Interviewer: A phenylalanine on a helix, just past two aspartates, marks this site on a winged helix family two-component transcriptional regulator from the Parcubacteria group.

The target is: MRDMSKLSKTKPTKTKVKDKTILIIEDDRFVSGMYADKLISVGFKVHSAFDGEAGLNLALANHPDIILLDVMLPIIDGFEVLRRLKSNKELASVPVIILSNLGDPEQVKTGLKLGASDYMIKAYFVPSEVLAHIQALVK

The starting 76-residue minibinder is: QKFSRSQEKSITKIFLILQYMLKDGEYDSAKMEEMRKIAKKAGVEEIFKKLLEILSKKKSKEEIPKQLRPVFQEIL

Predicted starting complex, target first:
């Protein structure tokens, strides 16, 4: 239902975005900030983790509506993070988009087999394009 | 050519900065210099030079990000 204090005259507001939380797990602060800036600008609440353990902890603490997960993380790689997310009863239903440097078909298969909702090669997609995929997955 | 994991991350970061400037951002000479520094530190200056050469030949800003995908696949 629309917020009566806020009127959008020509476009649908991003009301399904309001109150939605995204967790970004990406060790490079510049890359993380690029995604965060875009997502915040359209109304998401964003949490950022810069390694896999911090990411798992923030996921448990905040129960985000969607997770953006880099494969190349220090200490625990992103496939291991994904495996742990999907093995956790409270987090298994949270959509995960993998953002990766690698387009190897076998790694794509691995991510999807482990339960990723999407697998995107970072160099192919700017933040606005990643946003479109996020919006398709957030309900 | 095979690249180390660190080199792959640096190359990906260069591509993201470039595509951000060309599609979702604005031209920024500071970001051009940042990409050059990243390439030098990672030992991948020739990749950056190749990207600049490709860009110098392109006229359509709307198509450049999609035209870079095959280049990225070829390099990595």
């Amino acid at each position: 239902m629309r917020d009566m204090s806020k009127l959008s005259k020509t476009k649908p507001t991003k009301t399904k975005v309001k109150d939605k939380t995204i967790l970004i797990i990406e060790d490079d602060r510049f890359v993380s900030g690029m995604y965060a800036d875009k997502l915040i600008s359209v109304g998401f609440k964003v949490h950022s983790a810069f390694d896999g353990e911090a990411g798992l902890n923030l996921a448990l603490a905040n129960h985000p509506d969607i997770i953006l997960l880099d494969v190349m993380l220090p200490i625990i790689d992103g496939f291991e993070v994904l495996r742990r997310l999907k093995s956790n009863k409270e987090l298994a239903s949270v959509p995960v988009i993998i953002l990766s440097n690698l387009g190897d078909p076998e790694q794509v298969k691995t991510g999807l087999k482990l339960g990723a909702s999407d697998y995107m090669i970072k160099a192919y997609f700017v933040p606005s394009e990643v946003l479109a995929h996020i919006q398709a997955l957030v309900k | 050519q095979k690249f180390s994991r660190s080199q792959e991350k640096s190359i990906t970061k260069i591509f993201l900065i470039l595509q951000y400037m060309l599609k979702d951002g604005e031209y920024d000479s500071a970001k051009m210099e940042e990409m050059r520094k990243i390439a030098k530190k990672a030992g991948v200056e020739e990749i950056f030079k190749k990207l600049l050469e490709i860009l110098s030949k392109k006229k359509s800003k709307e198509e450049i990000p999609k035209q870079l995908r095959p280049v990225f696949q070829e390099i990595l």

What kind of evidence do we have?

Designer: Every structure and binding outcome here is predicted rather than measured.

Interviewer: What happens to binding with the binder substitutions R5→Y + K9→E?

Designer: It likely falls sharply. Both original residues, in binder helix 1, touch target M72, and K9 forms a salt bridge with target D27. The variant cannot be placed reliably, so its contacts are unknown. Repulsion between E9 and D27 is plausible, but neither substitution is isolated.

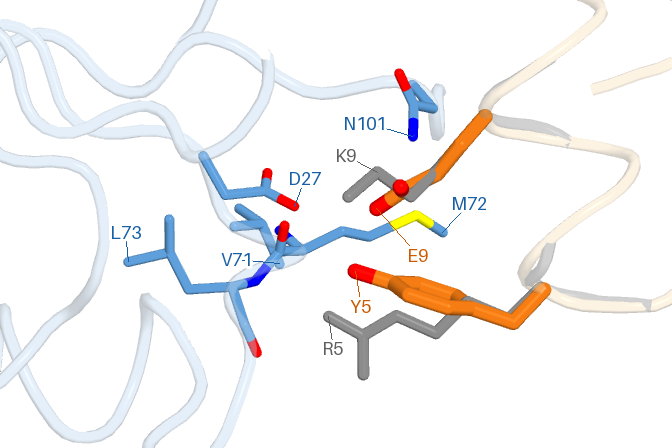
R5→Y + K9→E overlaid on the earlier pose near target D27, M72 and L73, with old side chains gray, new ones orange and target residues blue. In every panel, a dashed line is a polar contact in that particular model; the text counts only contacts that most of the models share.

Interviewer: Is the E8→I version a better binder than the start?

Designer: Yes, it's predicted to be far better, and it becomes the baseline. In helix 1, E8 only grazes target N101 and L102, whereas I8 rests against M72 and L102. A nonpolar side chain probably suits these greasy loop residues better than a charge.

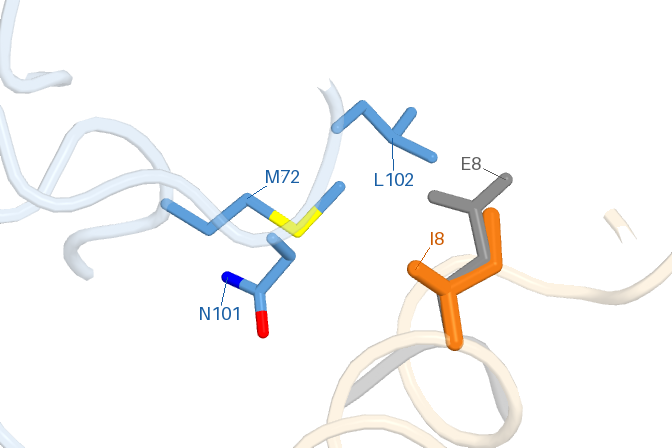
E8→I beside target M72, N101 and L102.

Interviewer: Which way does K13→V + L16→S shift affinity?

Designer: Steeply downward, the prediction says. Binder position 13 loses its salt bridge to target D28 and its contact with F30 and V31. Binder L16 nestles against target V31, M34 and Y35, while serine hardly reaches the surface. Either loss could matter.

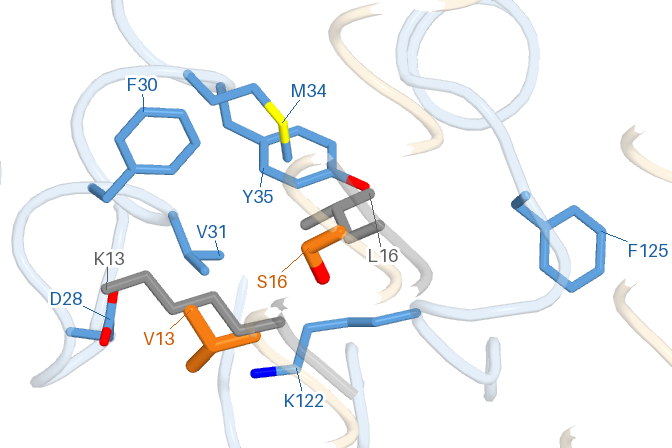
K13→V + L16→S near target D28, F30, V31, M34 and Y35.

Interviewer: What happens to binding with K13→R + K23→I?

Designer: It likely goes down. R13 keeps lysine's target partners, including the D28 bridge. Farther along helix 1, I23 still touches target V126 but cannot pair with E129, and binder I8 loses target M72. The missing charge pair may contribute, though arginine could too.

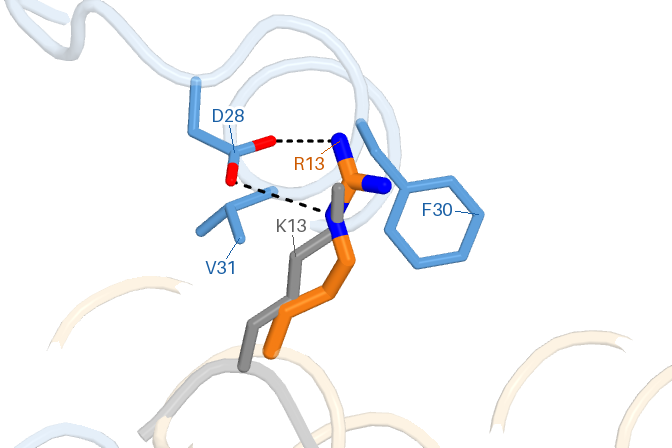
K13→R beside target D28, F30 and V31.

Interviewer: Does D24→N make a better binder than the baseline?

Designer: No, it's predicted to be poorer. D24, in helix 1, touches target V126 and hydrogen-bonds to the backbone and side chain of S128. Asparagine holds no lasting contact, and binder K23 loses its bridge to target E129. A negative charge probably suits the start of that target helix.

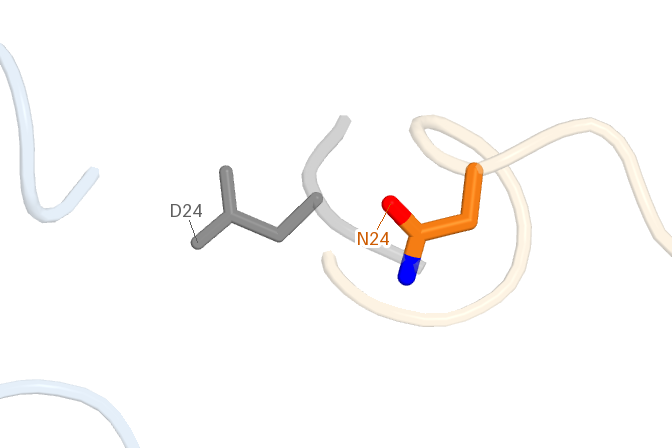
D24→N, with the old binder overlaid on the new pose and no target residue near enough to draw.

Interviewer: Predict how S6→E + I38→T shifts affinity.

Designer: Upward; affinity likely rises, and this design becomes the baseline. Neither position, in helices 1 and 2 respectively, holds a target contact before or after. Binder E34 gains target F30 while binder L16 loses target M34, which doesn't clearly explain the improvement.

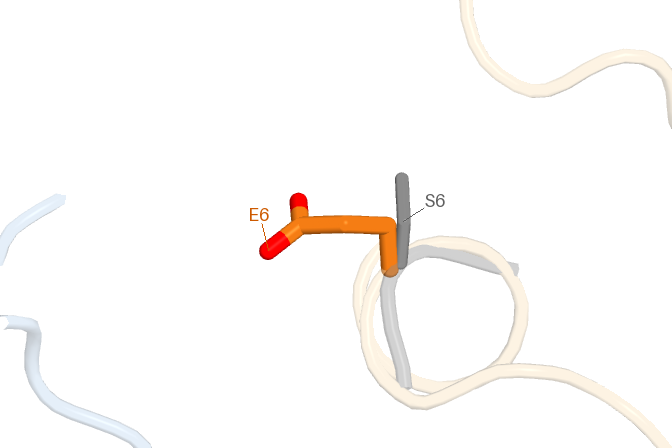
S6→E, with no target residue near enough to draw.

Interviewer: What does I8→Q + Q73→F do to binding?

Designer: It likely weakens it. Q8 still meets target L102, but is more polar. In helix 4, F73 leans on target Y124, giving up glutamine's hydrogen bond to it. Binder R5 also loses target M72 and L73, so the cause is hard to assign.

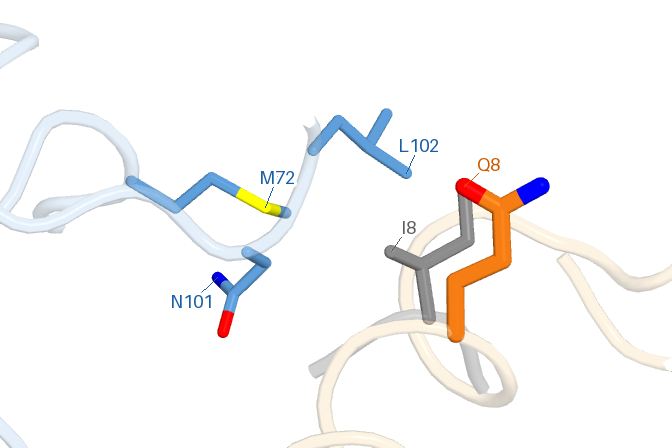
I8→Q beside target M72, N101 and L102.

Interviewer: Does the R5→W + F15→W design beat the baseline?

Designer: No, its predicted binding is far poorer. W5 touches target M72 and L102 but lacks arginine's hydrogen bond to the L73 backbone. W15, midway along helix 1, keeps target A123 and adds a bond to its backbone. However, binder R69 and F72 both lose target Y124, suggesting that the added bulk disturbs the wider fit.

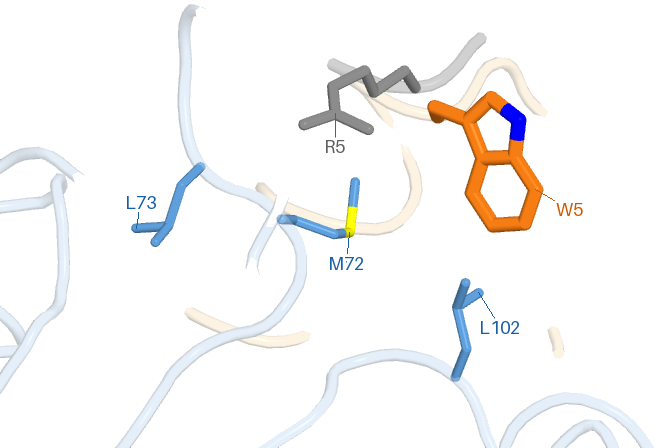
R5→W beside target M72, L73 and L102.

Interviewer: In which direction does L16→A + R69→S move affinity?

Designer: Downward; it likely drops. Binder L16 sits against target V31 and Y35, whereas alanine merely brushes M34 and K122. In helix 4, S69 retains contact with target Y124. Lost hydrophobic packing at 16 would fit the earlier serine design too, but both carry a second substitution.

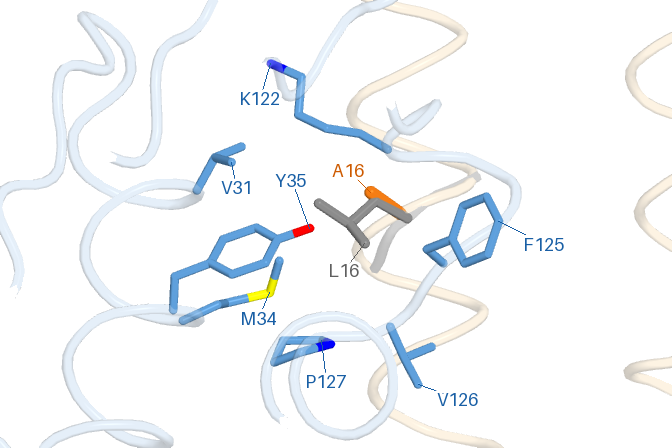
L16→A near target V31, M34, Y35 and K122.

Interviewer: How does binding respond to R5→V + I8→L?

Designer: It likely declines. V5 scarcely reaches target M72 and loses the bond to the L73 backbone. L8 stays nonpolar, keeping target L102 and adding N101. That makes position 5 the likelier cause, without proving it.

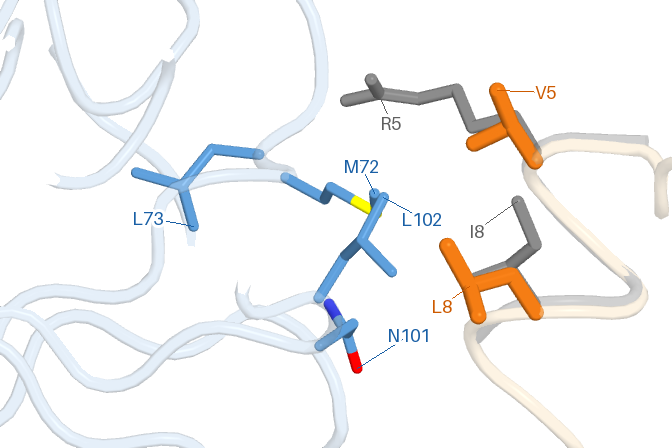
R5→V + I8→L near target M72, L73, N101 and L102.

Interviewer: Is the K13→M version better than the baseline?

Designer: No, it's expected to bind far more weakly. Methionine is long like lysine but uncharged. It loses target F30 and the D28 salt bridge, only skimming D28 and V31. The positive tip probably anchors the side chain so its stem can pack.

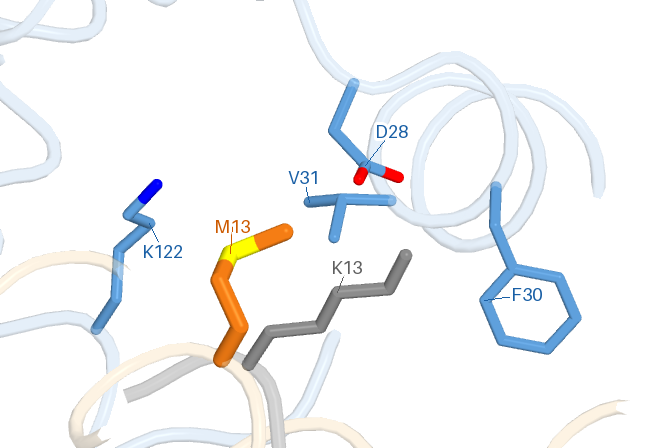
K13→M beside target D28, F30, V31 and K122.

Interviewer: Where does K31→Y send affinity?

Designer: In neither direction; it's likely about unchanged, so the baseline keeps lysine. Both side chains reach from helix 2 to target F30, and the ring apparently adds little.

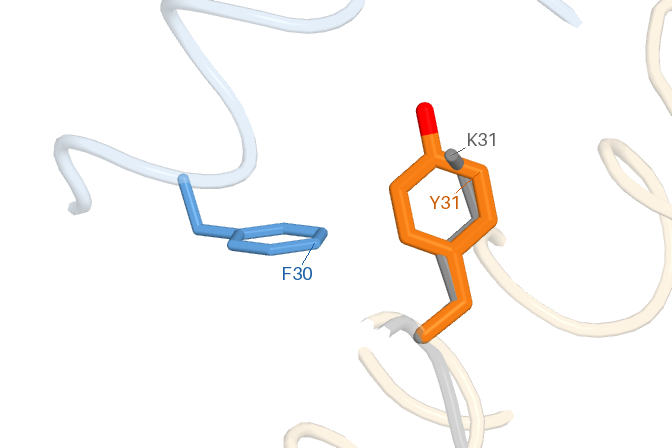
K31→Y beside target F30.

Interviewer: What happens to binding with Q19→M?

Designer: It likely stays put, and the substitution isn't carried forward. Q19, in helix 1, hydrogen-bonds to the backbone of target A123, while methionine lightly brushes A123 and V126. That bond seems dispensable.

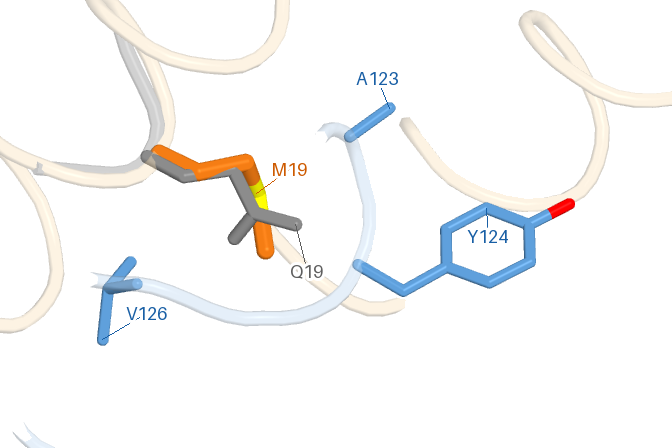
Q19→M near target A123, Y124 and V126.

Interviewer: Does T12→I give a better binder?

Designer: No, a poorer one is predicted. T12, in helix 1, fits against target N101, K122 and A123 and hydrogen-bonds to N101. Isoleucine still touches the first two but loses A123 and the bond. A small side chain with a hydroxyl appears to suit this partly polar spot.

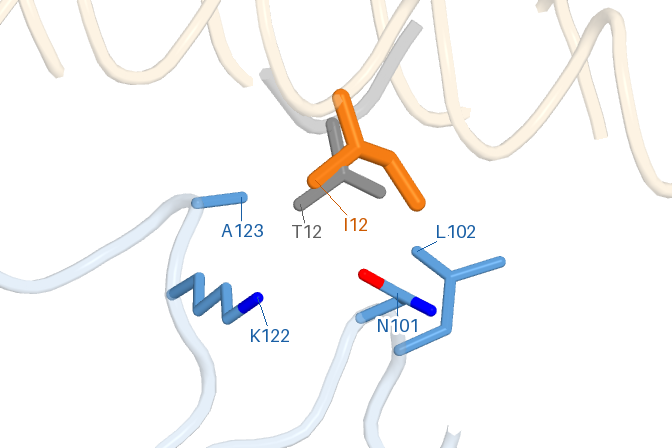
T12→I among target N101, L102, K122 and A123.

Interviewer: Predict the direction for I8→R + K9→Q.

Designer: Downward; affinity likely drops a long way. R8 makes only glancing contact with target L102. Q9 touches target M72 and N101 but loses the D27 salt bridge and a hydrogen bond to the M72 backbone. Adding charge beside a greasy patch and removing it beside an acid could both hurt.

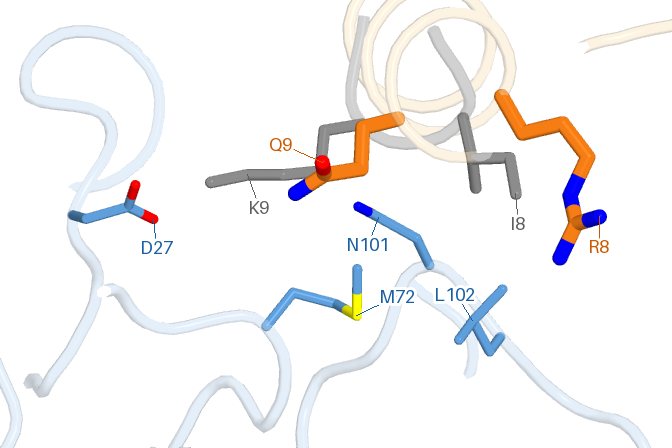
I8→R + K9→Q near target D27, M72, N101 and L102.

Interviewer: Is K13→L an improvement on the baseline?

Designer: No, modelled binding is much weaker. Leucine touches target D28 without a salt bridge and loses F30 and V31. As with methionine, hydrophobicity alone seems unable to replace lysine.

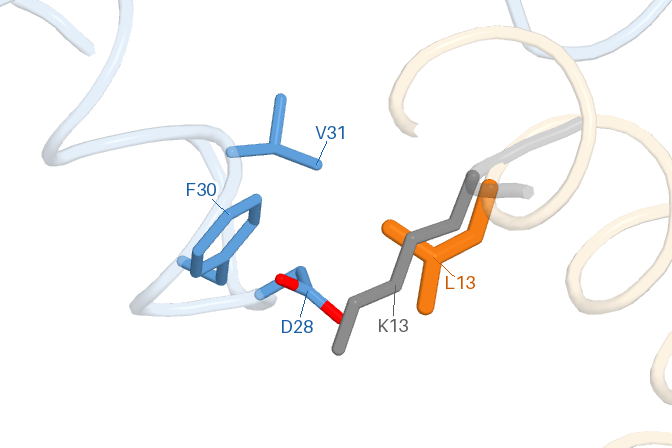
K13→L beside target D28, F30 and V31.

Interviewer: Which design comes out best overall?

Designer: The one carrying S6→E + E8→I + I38→T. It is predicted to bind far better than the start, with a confidently modelled interface.

Its sequence is: QKFSREQIKSITKIFLILQYMLKDGEYDSAKMEEMRKTAKKAGVEEIFKKLLEILSKKKSKEEIPKQLRPVFQEIL

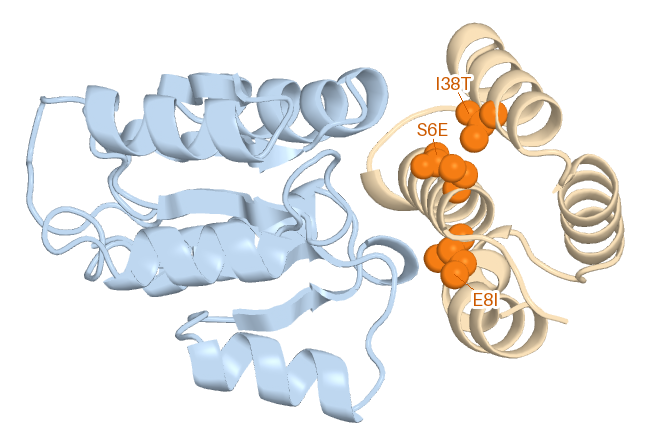
The final complex, with the target pale blue, the binder pale orange and the side chains from S6→E + E8→I + I38→T as orange spheres.

Interviewer: What does this target want from a binder?

Designer: The predictions favor an interface carried by helix 1, mixing charge pairs with nonpolar packing. Single substitutions support isoleucine at 8 against target L102, threonine at 12 by target N101, a positive charge at 13 facing target D28, and aspartate at 24 by target S128.

Paired substitutions suggest, less firmly, keeping binder R5 for the target's L73 backbone, binder K9 and K23 for target D27 and E129, and binder L16 for target V31 and Y35. Helix 4 adds contact with target Y124, while binder positions 19 and 31 show some latitude. The predictions argue against neutralizing the paired charges, putting a charge at 8, shrinking 16, or placing tryptophans at both 5 and 15.